# Minibinder mutations on an armadillo repeat protein: questions and answers

The target is an armadillo repeat-containing domain-containing protein from asterids, possibly one domain of a longer chain.

Target sequence: MESESTHPDGEETPRTISAVDQTLLLIHSDDPSSQIHAAQEIRRLTKTSHRFRRHFSSAVPPLVLMLRSSSPSATEAALLALLNLAVKDETNKVCIVNAGALEPIISFLQSGSSNLQDHATASLLTLSASSVNKPIIGASGAIPLLVEILRHGSPQSKADAVLALYNLSTYSDNLSLILEAEPIPPLVDLLKTCKKSSKTAEKCTASYGIFSGF

Starting binder, the first baseline: DDDDDDEREERIERFVDFLYNASELKDKLEELQEEFEGGPDPELIEKFVKILKKLADLFEEMYEALVDERDDDDDDDDDDDDDDDDDDDDD

Computed backbone of the complex, before any changes:
């Protein structure tokens, strides 16, 4: 709706390009540095405000293309922006998967980068909340990788994997894939870290730090 | 403030409840793991899904407790504005 116009009468306030419109111009450009900056701006604007998530829905396709970049900074910026866009937004969750995000997200689960694994796990948790996405995620090969996160992931990613596996389990065809990955032993091991059942404040604080990452 | 002590005690109580509930779910999972050694059947699979649901509910409750200091608290900063304004006006 934004238009630049010369106004001969001089009484209309000219429309200005908003931060949203400027960021959308940059994410659709062909300049990699501009795209990285735009992805970082999308993440910043959508971190605490759900109003911006719908404004940036048109950025999903170029952000998903950035996941396939050879640049680690581009893939990280894009993944973080997509993660924010998916939070509590069903349309964006479906759009992200339809744009082809699962294949690169799956590869990030298999990467040696713990930071990238954490973001990928959080992305699968958020995306799996959509009933439309559950069968697609289940067929992507993500389920055995999520169970591996239960075994060897960070404390935050282990919690995210539990939530993602539950979301996926509500689609019945995913249950056999989950059980074949043998999730019970790592779930027991995860809960053993919570067995420090003393009611002292020190043990409560330690368990809080393990699960919160704060 | 007196409210800070009450909030800390409530957070501690929530984490103690979390630890208790997590310990119960661990015991149920260990029992289920032994039952699966006799071979999976539909009843054991349903029990696994119920335990997984309770785990998910437990972790979601913890996430909500961790993120409750968000924009809504900033929108209710009338007391904060009053404190700043009172200090400035009293001078």
């Amino acid at each position: 709706m934004e238009s630049e116009s010369t106004h001969p009468d001089g009484e209309e306030t000219p429309r200005t390009i908003s931060a949203v419109d400027q960021t959308l111009l940059l994410i659709h450009s062909d300049d990699p540095s501009s795209q990285i900056h735009a992805a970082q701006e999308i993440r910043r604007l959508t971190k605490t405000s759900h109003r911006f998530r719908r404004h940036f829905s048109s950025a999903v396709p170029p952000l998903v293309l950035m996941l396939r970049s050879s640049s680690p900074s581009a893939t990280e910026a894009a993944l973080l922006a997509l993660l924010n866009l998916a939070v509590k937004d069903e349309t964006n969750k479906v759009c992200i998967v339809n744009a082809g995000a699962l294949e690169p997200i799956i590869s990030f689960l298999q990467s040696g980068s713990s930071n990238l694994q954490d973001h990928a796990t959080a992305s699968l948790l958020t995306l799996s909340a959509s009933s439309v996405n559950k069968p697609i995620i289940g067929a992507s090969g993500a389920i055995p990788l999520l169970v591996e996160i239960l075994r060897h992931g960070s404390p935050q990613s282990k919690a995210d994997a539990v939530l993602a596996l539950y979301n996926l389990s509500t689609y019945s065809d995913n249950l056999s894939l989950i059980l074949e990955a043998e999730p019970i032993p790592p779930l027991v091991d995860l809960l053993k870290t919570c067995k420090k059942s003393s009611k002292t404040a020190e043990k409560c604080t330690a368990s809080y730090g393990i699960f919160s990452g704060f | 403030d007196d409210d800070d002590d009450d909030e800390r005690e409530e957070r501690i109580e929530r984490f103690v409840d979390f630890l208790y509930n997590a310990s119960e779910l661990k015991d149920k999972l260990e029992e289920l793991q032994e039952e699966f050694e006799g071979g999976p059947d539909p009843e054991l699979i349903e029990k696994f899904v119920k335990i997984l649901k309770k785990l998910a509910d437990l972790f979601e409750e913890m996430y909500e407790a961790l993120v409750d200091e968000r924009d809504d608290d900033d929108d209710d900063d009338d007391d904060d504005d009053d404190d700043d304004d009172d200090d400035d006006d009293d001078d």

Everything here is computed, structures and outcomes alike: each label comes from how a structure prediction model scores the interface, not from a laboratory assay.

Round 1. Answer with up, down, or flat: how does the F18H + K26R + I45F variant affect binding? Prediction: down, by a large margin, so the baseline stays as it is. In the baseline, Phe18 and Lys26 on helix 1 touch the target's Cys194 and Phe211, and its Val188, Leu191 and Lys192, respectively. Ile45 on helix 2 rests on target Leu179. The model finds no placement it trusts for the variant, so the new contacts cannot be read. One plausible factor is that histidine is more polar than the phenylalanine it replaces, but the three mutations are not separated.

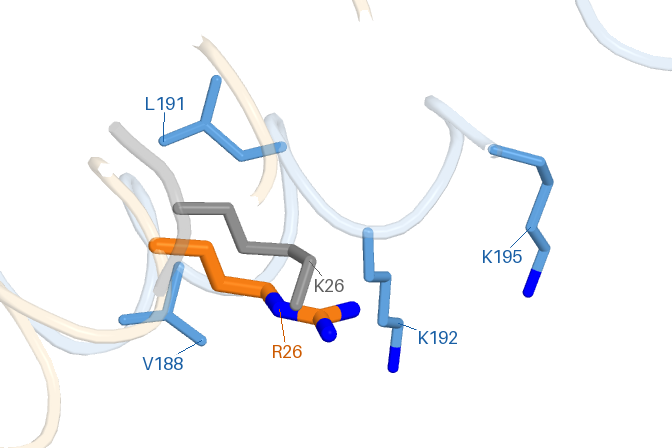
Close-up of K26R, with the old side chain in gray, the new one in orange and target residues Val188, Leu191, Lys192 and Lys195 in blue. Each close-up shows one of several predicted models, with close polar atoms joined by dashes; a bond that most other predictions lack is treated as absent in the text.

Round 2. Does F36L + F48E + L52E favour binding or disfavour it? Prediction: disfavours it, and the baseline is kept. Phe36, on helix 1, sits against target Ile184. On helix 2, Phe48 nestles among target Ile178, Leu179, Pro183 and Ile184, while Leu52 meets target Tyr166. In the variant the binder is placed differently, and none of the three new side chains holds a lasting contact. Two negative charges put into a greasy surface probably contribute, though the trio cannot be untangled.

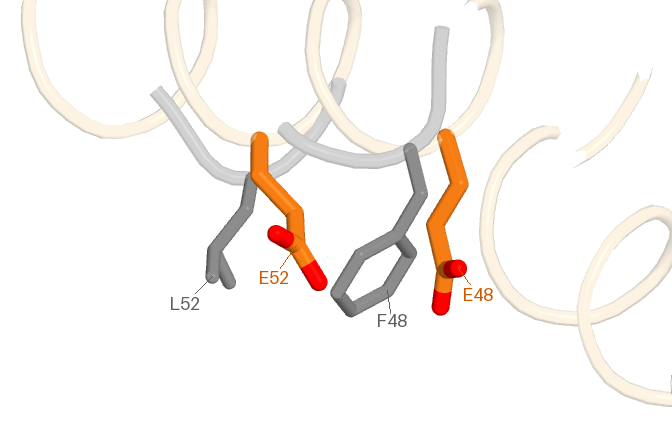
Close-up of F48E and L52E, with the old binder laid onto the new pose and no target residue close enough to be drawn.

Round 3. Say whether L25F raises binding. Prediction: it doesn't; it lowers it, and Leu25 stays in the baseline. This helix 1 residue only grazes target Leu191, and Phe25 does the same. The changes lie elsewhere as the binder shifts: Gln33 reaches target Pro185 and Leu52 reaches target Leu165, but Phe18 lets go of target Phe211. Perhaps the bulkier ring prompts the shift; the contacts alone do not settle it.

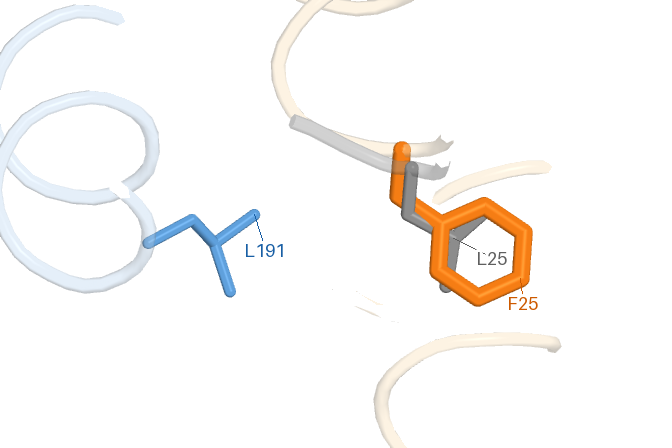
Close-up of L25F, with target residue Leu191.

Round 4. Does A22L + L25Q + F59H strengthen how the binder holds onto the target? Prediction: no, binding gets much weaker, and the baseline is unchanged. Ala22 and Leu25 on helix 1 make only light contact, Ala22 with target Leu191 and Cys194, Leu25 with Leu191. Phe59 on helix 2 does far more, covering target Ala159, Val162, Leu190 and Phe211. The variant has no reliable pose to compare. Swapping Phe59 for a more polar ring may matter in such a greasy spot, but the other two mutations could share the blame.

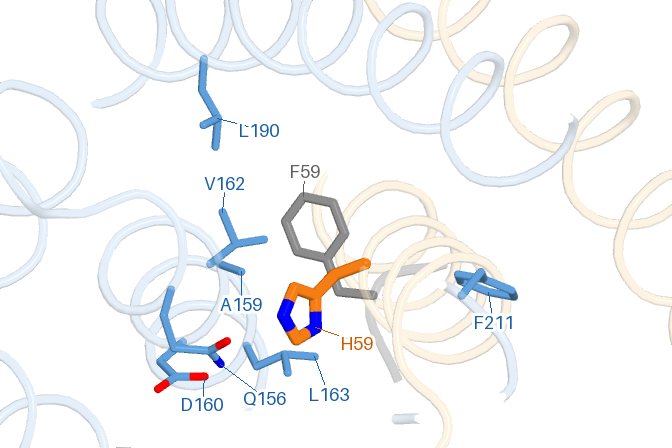
Close-up of F59H, with target residues Gln156, Ala159, Asp160, Val162, Leu163, Leu190 and Phe211.

Round 5. Give me a call on K53V + L55Y + E60V: keep, cut, or indifferent? Prediction: cut; binding worsens greatly, and none of the three is carried forward. All sit on helix 2. In the baseline, Lys53 lies along target Tyr166, Leu55 fits against target Val162 and Leu191, and Glu60 touches target Leu163. The variant's placement is too uncertain to show what replaces these contacts. Tyrosine is larger and more polar than Leu55, a possible poor fit, but no single mutation can be held responsible.

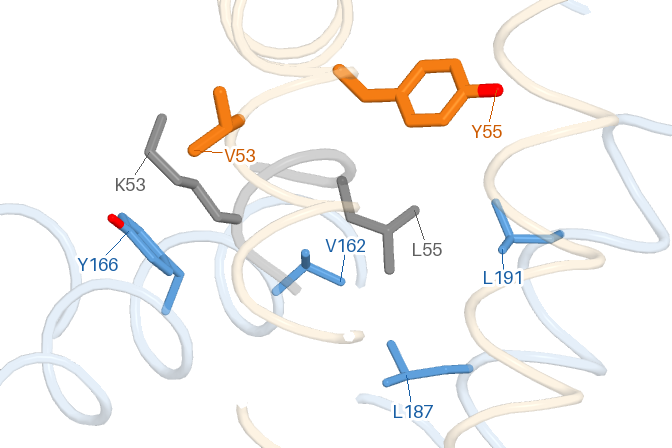
Close-up of L55Y and K53V, with the variant laid onto the earlier design's pose and target residues Val162, Tyr166, Leu187 and Leu191.

Round 6. Does F18V hurt the binder's binding? Prediction: yes, it hurts binding, so Phe18 remains in the baseline. Phe18, on helix 1, presses on target Cys194 and Phe211; Val18 keeps no steady contact with the target. As the pose moves, the binder's Leu19 also loses target Cys204 and its Met62 loses target Phe211, while Leu52 gains target Leu165. The likely reason is size: valine is much smaller than phenylalanine and leaves part of the surface uncovered.

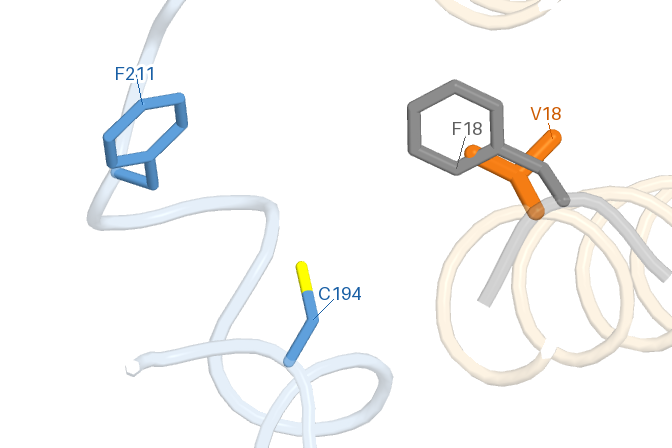
Close-up of F18V, with target residues Cys194 and Phe211.

Round 7. Answer with up, down, or flat: how does the L32F variant affect binding? Prediction: down, and steeply; the baseline keeps Leu32. This helix 1 leucine rests on target Ile184. With Phe32 the model no longer settles on a dependable pose, so there is no new contact to describe. Both side chains are hydrophobic, which makes the extra bulk of phenylalanine the more likely problem.

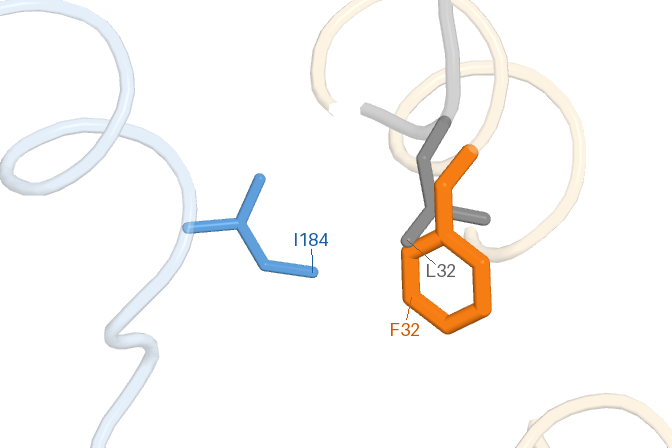
Close-up of L32F, with target residue Ile184.

Round 8. Does E30F + V49D + F59L favour binding or disfavour it? Prediction: disfavours it strongly, and the baseline stands. Glu30 on helix 1 lies against target Val188. On helix 2, Val49 meets target Leu175 and Phe59 covers target Ala159, Val162, Leu190 and Phe211. The variant's contacts are unreadable for want of a trustworthy pose. Placing a charged aspartate opposite a leucine is one plausible cost, though the effect belongs to the trio as a whole.

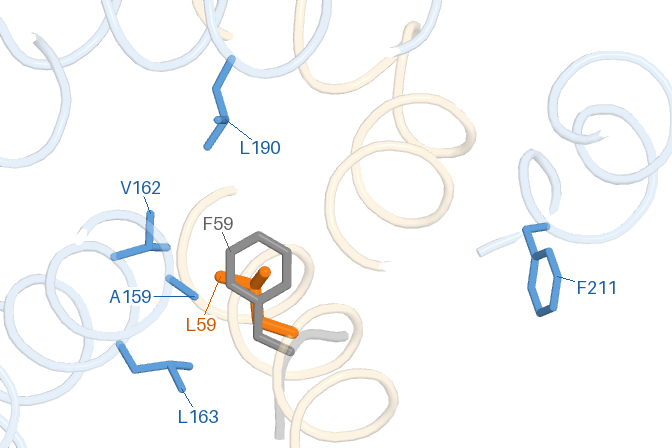
Close-up of F59L, with target residues Ala159, Val162, Leu163, Leu190 and Phe211.

Round 9. Say whether F36L + K53W + L66N raises binding. Prediction: it doesn't; it lowers it, and the baseline is retained. Leu36 only brushes target Ile184, where Phe36 had a firmer contact. Trp53 stays on target Tyr166, as Lys53 did. Asn66, on helix 2, loses the contacts Leu66 made with target Tyr208 and Ser212. The pose also shifts: Arg8 gains target Phe211 and Leu52 gains Leu165, but Phe18 and Met62 lose Phe211 and Leu19 loses Cys204. Less hydrophobic cover at positions 36 and 66 may explain the drop.

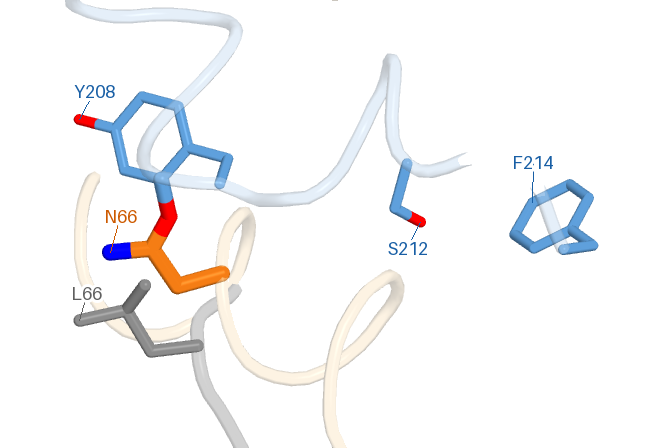
Close-up of L66N, with target residues Tyr208, Ser212 and Phe214.

Round 10. Does L29V + I45Y + M62N strengthen how the binder holds onto the target? Prediction: no, binding gets much weaker, and the baseline does not change. Leu29 on helix 1 packs against target Ile184 and Leu187; on helix 2, Ile45 touches target Leu179 and Met62 touches Tyr208 and Phe211. No firm pose emerges for the variant. Trading greasy Met62 for polar asparagine could cost something, but the round cannot say which mutation matters most.

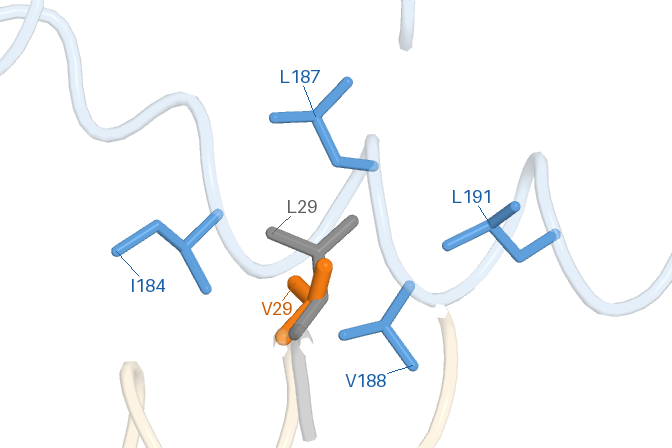
Close-up of L29V, with target residues Ile184, Leu187, Val188 and Leu191.

Round 11. Give me a call on F48G: keep, cut, or indifferent? Prediction: cut; binding worsens greatly, and Phe48 stays. This helix 2 residue touches four target residues at once: Ile178, Leu179, Pro183 and Ile184. Glycine has no side chain with which to replace any of that, the probable reason the model loses confidence in the pose. As the only mutation in the round, it carries the whole effect.

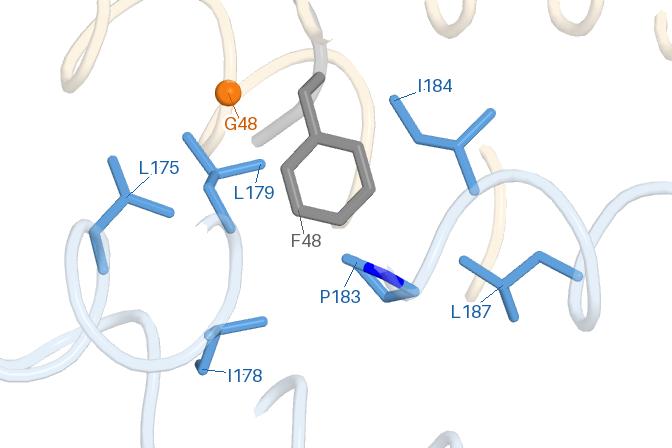
Close-up of F48G, with target residues Leu175, Ile178, Leu179, Pro183, Ile184 and Leu187.

Round 12. Does F15M + F59M + L66Q hurt the binder's binding? Prediction: no, binding is essentially unchanged; the mutations are not carried forward. Phe15, on helix 1, leaves target Tyr208, and Met15 just grazes Ala201. Met59 keeps target Ala159 and Val162 and adds Leu163, but gives up Leu190 and Phe211. Gln66 swaps Tyr208 and Ser212 for a faint touch on Gln156. Elsewhere, Leu29 gains target Val188. Methionine is long and hydrophobic, which may help preserve cover at position 59.

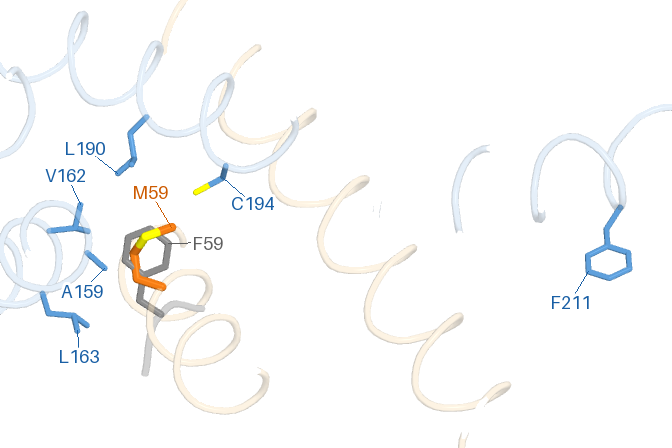
Close-up of F59M, with target residues Ala159, Val162, Leu163, Leu190, Cys194 and Phe211.

Round 13. Answer with up, down, or flat: how does the L52K variant affect binding? Prediction: down, by a large margin, leaving Leu52 in the baseline. Leu52 sits mid-helix 2, against target Tyr166. Lys52 yields no pose worth reading. The likely trouble is a positive charge where the leucine was uncharged and hydrophobic. Here the mutation stands alone, so the computed loss is its own.

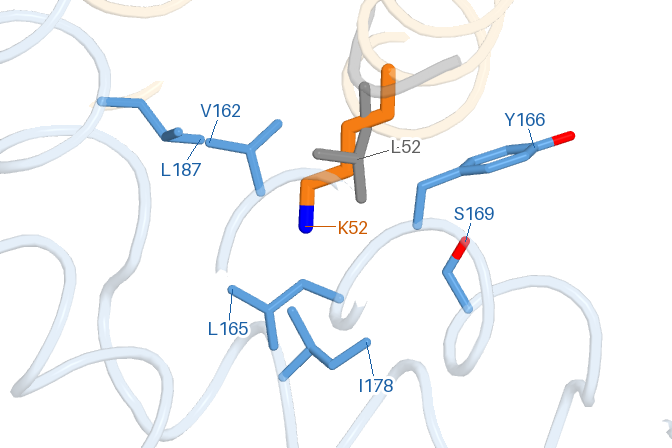
Close-up of L52K, with the variant laid onto the earlier design's pose and target residues Val162, Leu165, Tyr166, Ser169, Ile178 and Leu187.

Round 14. Does F59L favour binding or disfavour it? Prediction: disfavours it, and the baseline keeps Phe59. Leu59 still meets target Ala159 and Val162 but no longer touches Leu190 or Phe211. With the pose shifted, the binder's Phe36 gains target Leu179 while Met62 loses Phe211. Leucine is hydrophobic but smaller than phenylalanine, so reduced cover is a reasonable inference.

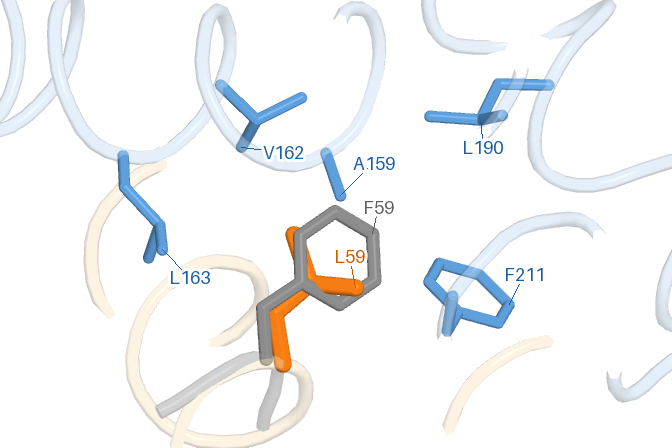
Close-up of F59L, with target residues Ala159, Val162, Leu163, Leu190 and Phe211.

Round 15. Say whether F48Y raises binding. Prediction: it doesn't; it lowers it sharply, and Phe48 is retained. Tyrosine keeps the aromatic ring but adds a polar hydroxyl, in a place where Phe48 meets target Ile178, Leu179, Pro183 and Ile184, all hydrophobic. That added polarity, or the small increase in size, may be what is poorly tolerated. The pose is too uncertain to show which.

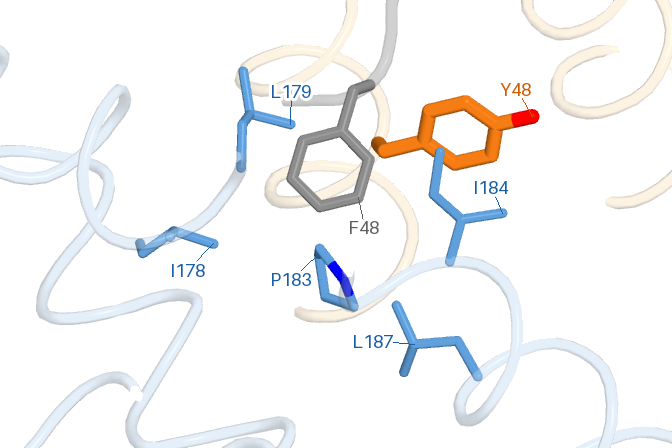
Close-up of F48Y, with the variant laid onto the earlier design's pose and target residues Ile178, Leu179, Pro183, Ile184 and Leu187.

Round 16. Does F15Y strengthen how the binder holds onto the target? Prediction: yes, it strengthens binding, and Tyr15 joins the baseline. The contacts do not readily explain why. On helix 1, Phe15 rested on target Tyr208, whereas Tyr15 only skims Cys204. The pose shifts, bringing Leu29 onto target Val188 and Phe36 onto Leu179, while Leu19 loses Cys204. Lys26 now lies near target Lys195, a pairing of like charges that should not help.

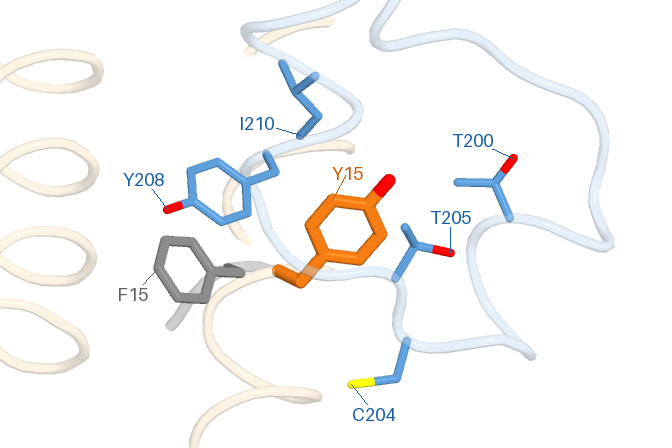
Close-up of F15Y, with target residues Thr200, Cys204, Thr205, Tyr208 and Ile210.

Round 17. Give me a call on D78E: keep, cut, or indifferent? Prediction: indifferent; binding is flat, and the baseline remains the one with Tyr15. Residue 78 is on helix 3 and has no steady target contact as either aspartate or glutamate. Both carry the same negative charge, which fits the small effect. The pose does shift, and the binder's Met62 and Leu66 lose target Phe211.

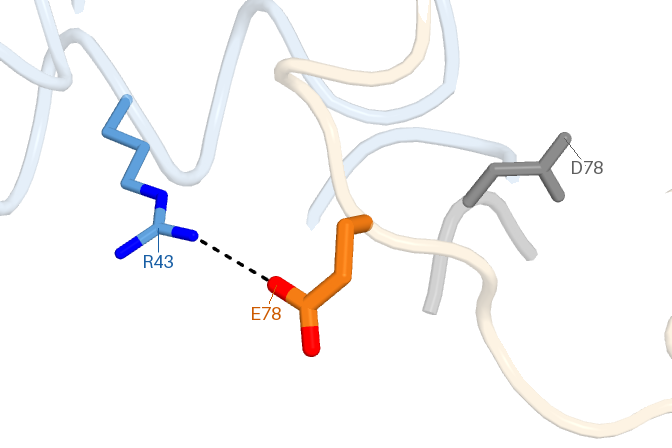
Close-up of D78E, with the old binder laid onto the new pose and target residue Arg43.

Round 18. Does K26E + L52Y + D81F hurt the binder's binding? Prediction: no, it helps, and all three mutations enter the baseline. Glu26 keeps target Leu191 and Lys192, drops Val188, and forms a salt bridge with Lys195 where Lys26 had faced a like charge. Tyr52 still packs on target Tyr166, adds Val162, Leu165 and Leu187, and hydrogen-bonds to the backbone of Val162. Residue 81, on helix 3, has no steady contact before or after. Elsewhere, Glu30 gains a salt bridge with target Lys192, and Leu19 trades Cys194 for Lys195, which Ala22 also reaches; Leu29 loses Leu187 and Phe36 loses Leu179. Better-matched charge is a likely contributor, but the shares are not separated.

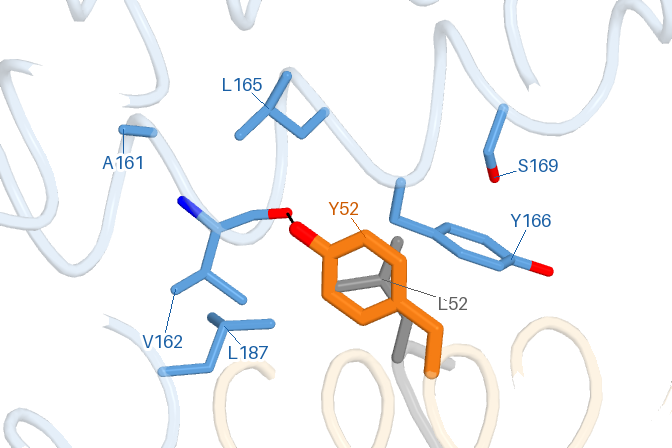
Close-up of L52Y, with target residues Ala161, Val162, Leu165, Tyr166, Ser169 and Leu187.

The overall best is the round 18 design, which carries F15Y, K26E, L52Y and D81F and is predicted to bind far better than the starting binder.

Final binder: DDDDDDEREERIERYVDFLYNASELEDKLEELQEEFEGGPDPELIEKFVKIYKKLADLFEEMYEALVDERDDDDDDDDDDFDDDDDDDDDD

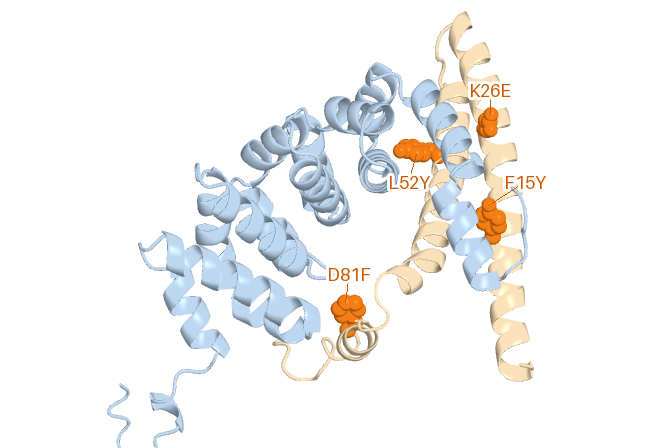
The whole final complex, with the target in pale blue, the binder in pale orange and the side chains that differ from the start as orange spheres.

What does this target want from a binder? The predictions favor a hydrophobic stripe along helix 2, flanked by acidic residues on helix 1. Position 48 is the most demanding: phenylalanine suits the target's Ile178, Leu179, Pro183 and Ile184, and both glycine and tyrosine fail badly there on their own. Position 59 wants a large hydrophobic side chain; leucine alone falls short, while methionine is tolerated in a trio. Position 52 accepts leucine or, in company, tyrosine, but lysine alone is heavily penalized.

On helix 1, phenylalanine is favored over valine at 18, and leucine over phenylalanine at 25 and 32. Tyrosine is favored at 15, for reasons the contacts leave open. Near target Lys192 and Lys195, acids at 26 and 30 look well matched, though the evidence at both positions comes only from combined mutations. Avoid charge in the middle of helix 2, lost bulk at 18, 48 and 59, and added bulk at 32. On helix 3, D78E makes little difference, and the effect of D81F remains unisolated.